# Shaping a minibinder for an Amphi-Trp domain protein

The target is an Amphi-Trp domain-containing protein from Halobacteria, or possibly one domain of it. Its binding site combines a largely hydrophobic helical face with neighbouring loops, including a C-terminal tail rich in prolines and acidic residues.

Target sequence: MALSFPVSDRLAAAADEWADQRMMEEEEALEVKLEQALLEIEHLVSGATEVTFELEDGGELVRFAPSDDLEAFLASQAGSADLAPERLLALHVDLFASVFLEGDDERPPNAPPSG

Starting binder, 92 residues: SRKEIYEIVLFILILTYKDNPEVMKSVKILEKMVDIVMKEELSEEDNKELNKLILEAWERAENFPPLAKSYVRGMAEAAIRQQREKKERAAQ

Predicted complex (target, then binder):
């Protein structure tokens, strides 16, 4: 049921940059980034409006219990990709934390790209 | 690297939506987009084609499943940022 994955170097770097930009503690920034990424993933897959996770090993490991919908989604991907569900979840988290949060200022929903 | 990000997004889209023809059409658009945006320098022709591909990918995603829409539009936004950076570098 619960999945565990390490905080990647990319995720840690994104959190450190966020902390600098917001003048907050590094561990607090990491928790914000993880909550945002995990919630976005769960919301898109299951419609969830909240998530619960724990940081362990001094902030180096994430422990997370996915919804049934997310678990089934990851299991389907795992079968197709020959990868562990934990690794796939870590990839999803990495993308949301690195791409989507960085792009919030660049995301006008109704404006086309300007050249 | 920017290339790694694009490759991971494409991998996830193909893995997840291989049986969805509309999403897979957007994957092909995104692949062309990556080919152009990863060039060391972008000609005026490249920028026009890139703008067209970005807009098409963005608009096609409006009615996709929520996760697919997020990944397609997120990738389009990343390409806009990279295009802007290349234009700024060329202007130096």

All structures and binding effects here are computed, so experiments might show otherwise. Each step mutates the baseline, the best binder so far, and is compared with it.

## Binder helices 1 and 4

What does I12->Y/Q83->S do?

Predicted binding is reduced. In helix 1, I12 rests against target H92, while Q83 in helix 4 has no lasting partner. Tyrosine may be too bulky at position 12, but the variant cannot be placed reliably, and neither mutation is tested alone.

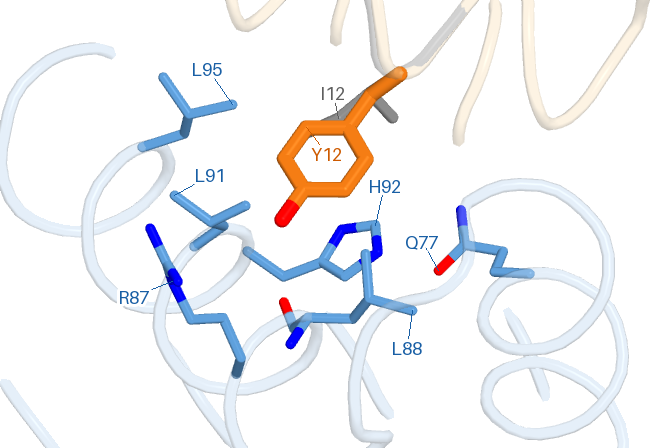
I12->Y laid onto the earlier pose near target L91, H92 and L95, with the old side chain gray, the new one orange and target residues blue. These views use one predicted model apiece and draw its polar contacts as dashes; the text follows the consensus of the predictions, so the two can differ.

How does S70->D/R84->H fare in helix 4?

The pair is predicted to be damaging. In the baseline, S70 touches target F96 and R84 forms a salt bridge with target E106. The new pose is uncertain, but a short, charged aspartate may sit poorly beside an aromatic ring, and histidine would offer a weaker charge partner than arginine.

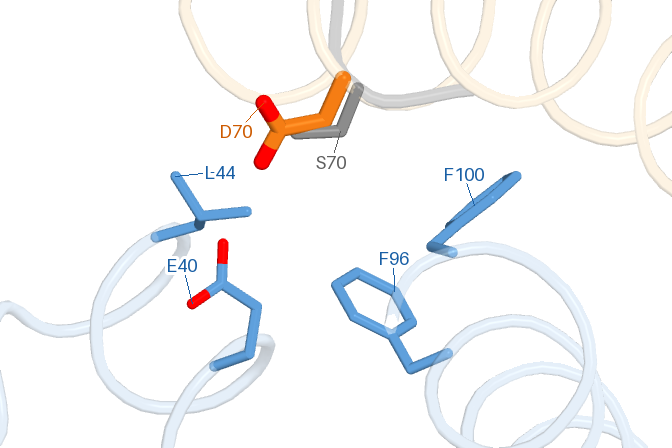
S70->D beside target E40, L44, F96 and F100.

## Around the target's loops and tail

What follows from E77->Q in helix 4?

Predicted binding is essentially unchanged, and E77 stays. Both side chains lie against target E106. Glutamine adds a hydrogen bond to that residue's backbone, which brings no evident gain.

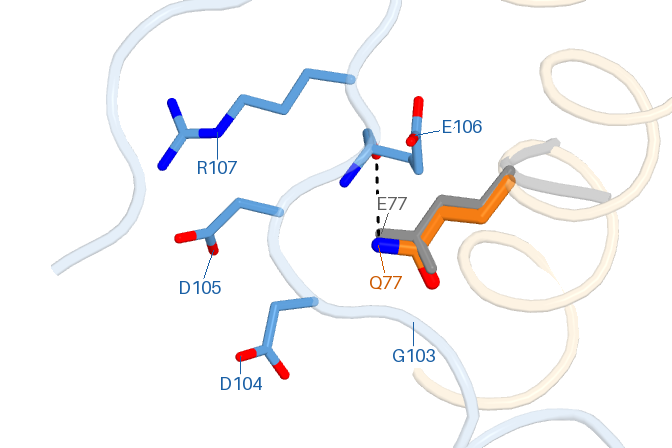
E77->Q near target D105, E106 and R107.

And R81->F, one turn along?

This variant is less likely to bind, by the model. R81 lies against target E106, and phenylalanine would remove a positive charge from an acidic neighbourhood. Without a dependable pose, that explanation remains an inference.

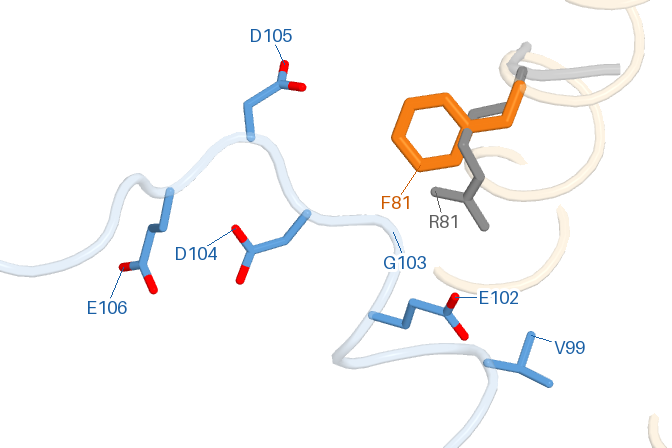
R81->F near target V99, E102 and E106.

What comes of F11->E/L55->G/I80->W, in helices 1, 3 and 4?

The combination is expected to reduce affinity. The original side chains meet target L83, P112 and P113, respectively, and no trustworthy pose emerges for the variant. Glutamate puts charge at a nonpolar contact, glycine can loosen a helix, and tryptophan adds bulk, so any of them could contribute.

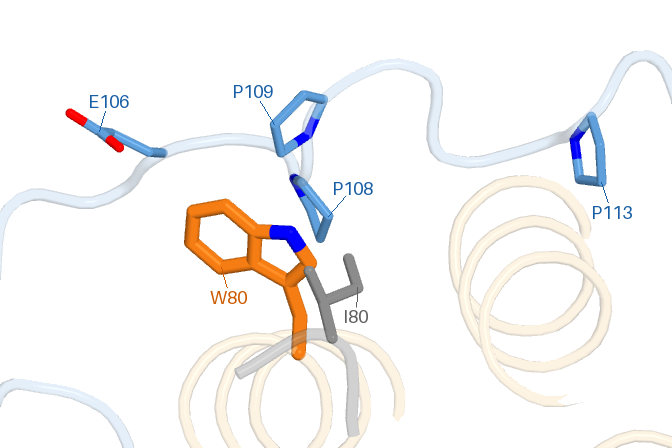
I80->W near target P108, P109 and P113.

How does L15->I/I80->Q/K87->R compare?

Predicted binding is improved, and this becomes the baseline. In helix 1, L15 touches target Q77, S80 and A81, whereas I15 keeps only A81. In helix 4, Q80 retains the contact with target P113, and R87 loses lysine's faint touch on the end of the tail.

Elsewhere, binder W58 trades target P108 for P112 and P113, and binder E77 and R84 let go of target E106. These rearrangements do not clearly explain the gain.

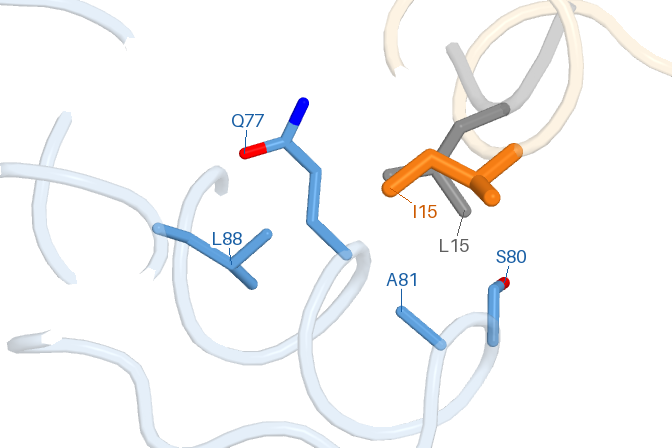
L15->I beside target Q77, S80 and A81.

## Along binder helix 4

What is the effect of G74->V?

It is predicted to be damaging. Glycine only grazes target F100, while valine reaches target F96 and V99. Binder Y71 gains a hydrogen bond to target Q77, but binder V9, W58 and P66 lose their contacts with target F100, P113 and L44. The added bulk may disturb a close fit between the helices.

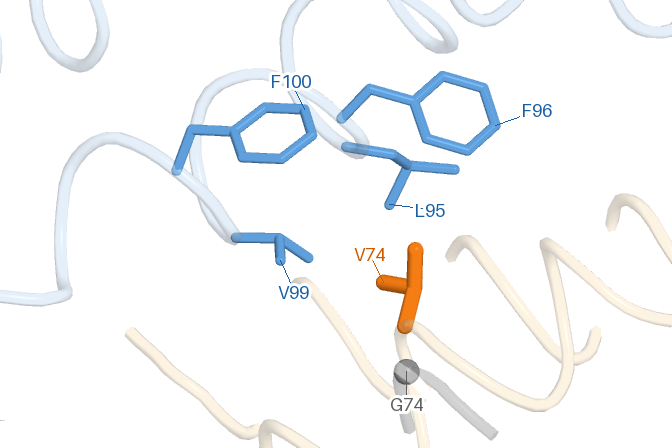
G74->V facing target F96, V99 and F100.

Where does R73->P/R81->S lead?

Predicted binding is reduced. In this baseline, R81 donates a hydrogen bond to the backbone of target V99, which serine does not reach. Position 73 has no stable target contact either way, but proline could distort its helix. Either mutation might account for the loss.

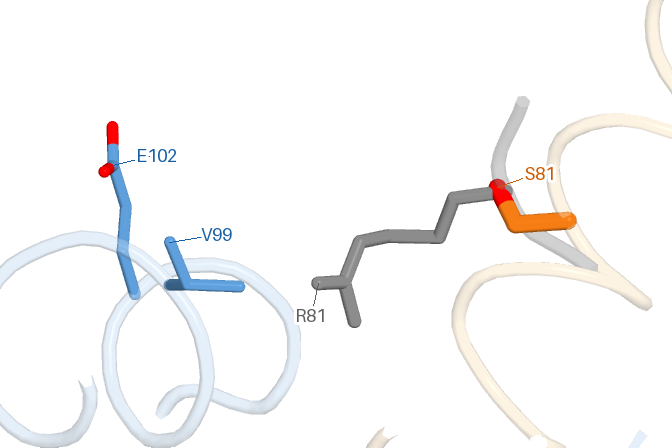
R81->S near target V99 and E102.

What about the charge reversal E77->R?

It is expected to enhance affinity and is carried forward. Glutamate brushes target P109 and A111, and arginine brushes G103 and P109, while binder I54 and W58 lose contacts with the tail. Direct contacts give no clear reason, though a positive charge may suit the tail's acidic stretch.

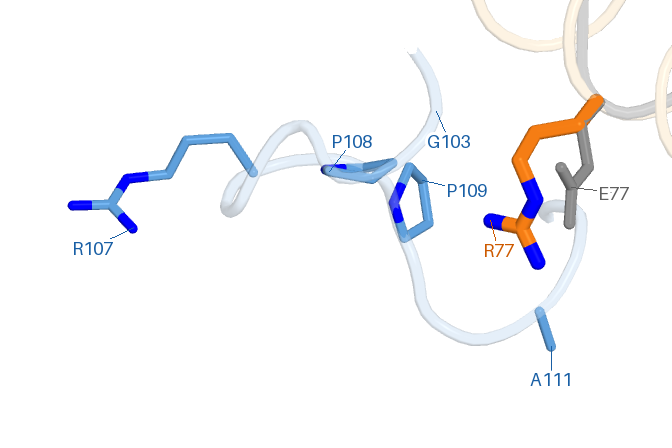
E77->R near target G103, R107 and P109.

How does the binder respond to L55->V/P66->F/R87->M?

By the model, it becomes less likely to bind. P66 scarcely reaches target L44, whereas F66 nestles against L44, V45 and F73. Meanwhile, positions 55 and 87 lose their light touches on the tail, and binder I8 parts from target L91. Extra local packing does not ensure a better complex, and the cause here is unresolved.

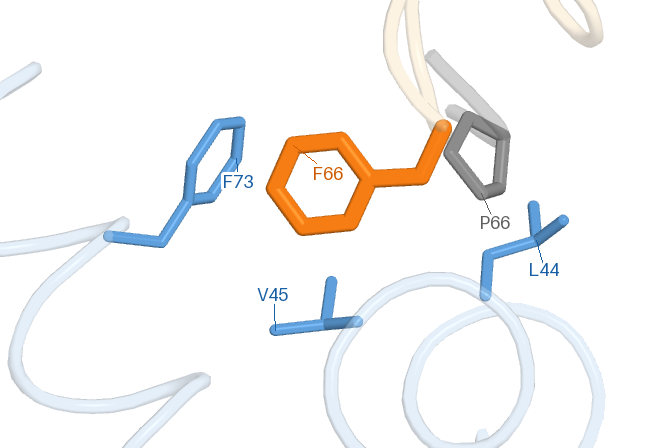
P66->F against target L44, V45 and F73.

## The target's helical face

What happens with I5->D/V9->W/F11->V in helix 1?

Predicted binding is sharply reduced. I5 lies against target R10, L95 and V99, while D5 makes only a salt bridge to R10. W9 keeps valine's partners, target L95 and F100, and V11 loses target L83. The pose shifts, and binder Y71 separates from target F100. Lost hydrophobic contact and crowding at position 9 are both plausible causes.

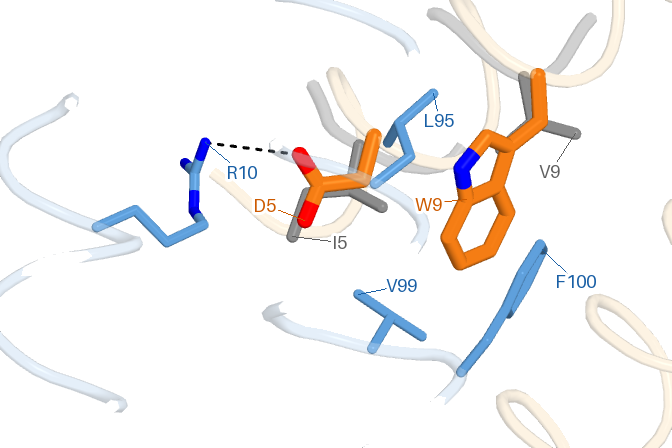
V9->W and I5->D near target R10, L95, V99 and F100.

What does V9->L/Y71->F change?

The pair is predicted to be strongly damaging. In helix 4, Y71 hydrogen-bonds to target H92 and sits among H92, L95, F96 and F100. Phenylalanine lacks the hydroxyl and retains only L95 and F100. L9 keeps target L95 but loses F100, and binder S70 loses target F96. The hydroxyl may hold the ring in place, although both this step and the previous one also enlarge V9.

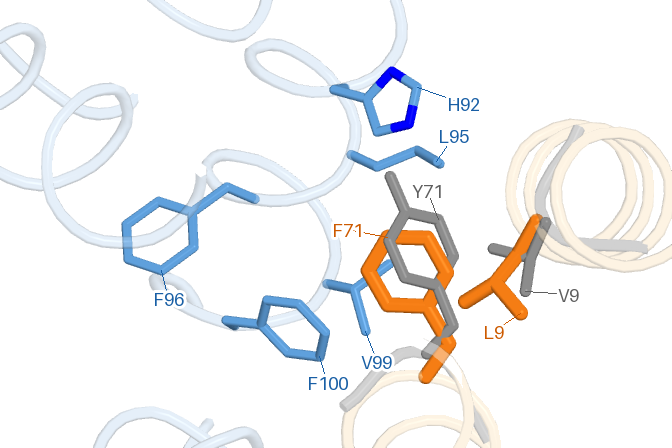
Y71->F and V9->L among target H92, L95, F96 and F100.

How does I8->E/S70->R turn out?

Predicted binding is greatly improved, and both mutations join the baseline. In helix 1, E8 preserves isoleucine's contacts with target L91 and L95 and adds a salt bridge to R10. In helix 4, R70 keeps target F96, reaches L44 and F100, and pairs with E40. Binder L67 also picks up target I41.

Each new side chain seems to lay its carbon stem on hydrophobic surface and its tip by an opposite charge, though their shares of the gain are unknown. Target E40 might also explain the earlier result with aspartate at position 70.

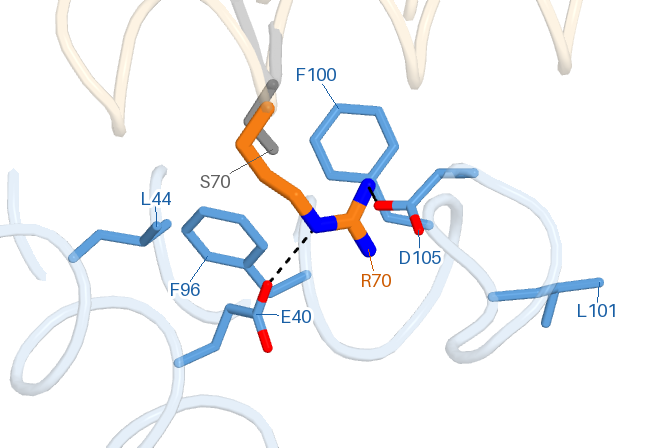
S70->R beside target E40, L44, F96 and F100.

## The flanks of the site

What results from W58->M/A78->F?

The pair is predicted to be tolerated, and the baseline stays as it is. In helix 3, W58 lies along target E106 through P109, whereas methionine finds no regular partner. In helix 4, F78 firms up alanine's glancing contact with target V99. The effects could cancel, or both could be small.

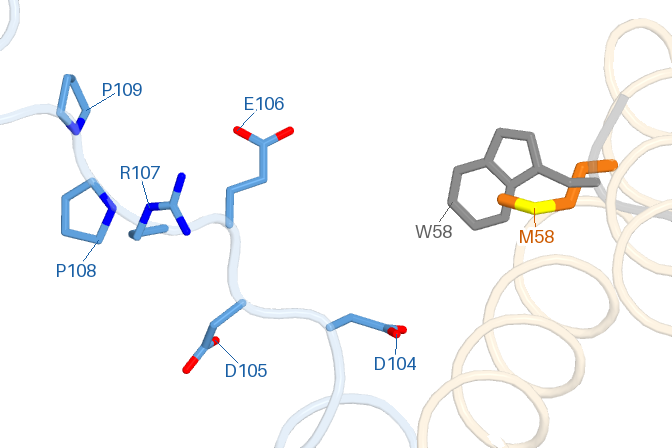
W58->M near target E106, R107, P108 and P109.

What if the mutation is E8->W?

It is expected to reduce affinity. Tryptophan keeps target L91 but gives up L95 and the salt bridge to R10. Binder R70 gains a salt bridge to target D104, apparently without compensating. This suggests that glutamate's charge and fit matter more here than a large ring.

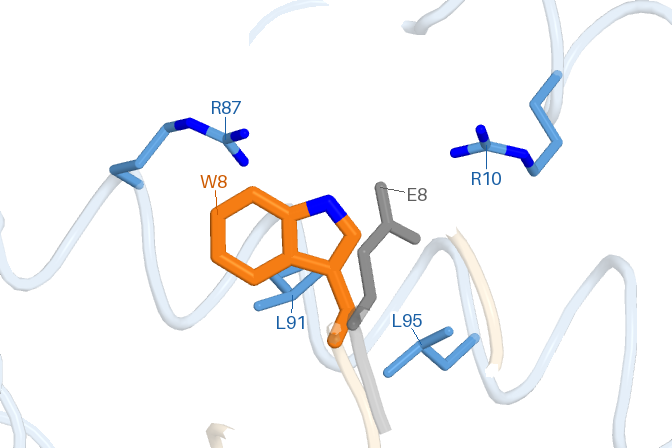
E8->W near target R10, L91 and L95.

And what does W58->R do on its own?

Predicted binding is about unchanged, so W58 is kept. Arginine makes none of tryptophan's lasting contacts with target E106 through P109, the pose shifts, and binder L67 loses target I41. Together with the methionine variant, this suggests that these tail contacts contribute little.

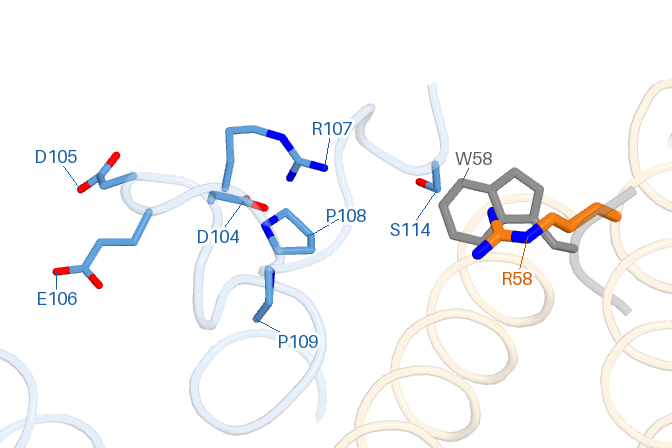
W58->R near target D104, E106, R107 and P109.

## The interface as a whole

The best design carries I8->E/L15->I/S70->R/E77->R/I80->Q/K87->R. By the model, it is far more likely to bind than the start, and its interface is predicted with confidence.

Final sequence: SRKEIYEEVLFILIITYKDNPEVMKSVKILEKMVDIVMKEELSEEDNKELNKLILEAWERAENFPPLAKRYVRGMARAAQRQQREKRERAAQ

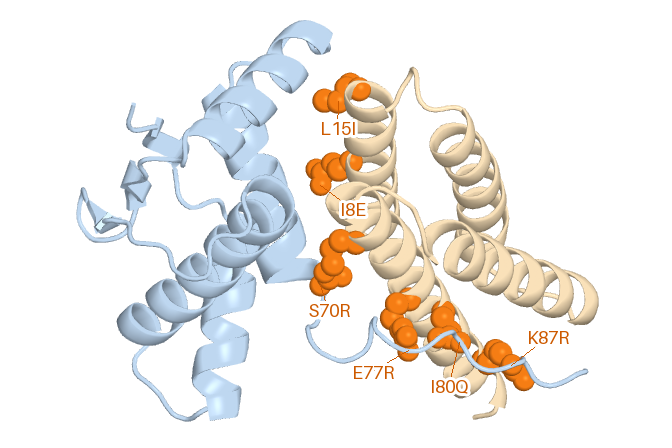
The final complex, with the target pale blue, the binder pale orange and side chains that differ from the start as orange spheres.

What does this target want from a binder?

The predictions favor a closely fitted hydrophobic surface on helices 1 and 4. Binder I5, V9, F11, I12 and I15 cover target V99, L95, L83, L91 and A81, while binder L67 meets target I41, L44, F73 and F96. Tyrosine at 71 supplies both a ring and a hydrogen bond to target H92, with glycine preferred to valine nearby at 74.

Around that core, the model prefers complementary charges: glutamate at 8 for target R10, arginine at 70 for target E40, and arginines at 77 and 81 toward the acidic tail. Position 58 appears permissive.

The predictions argue against aromatic replacements at 8 and 81. Less certainly, since the mutations come in combinations, they also discourage enlarging 9 or 12, stripping hydrophobic contact from 5 and 11, removing the hydroxyl at 71, placing an acid at 70, or putting proline in the middle of helix 4.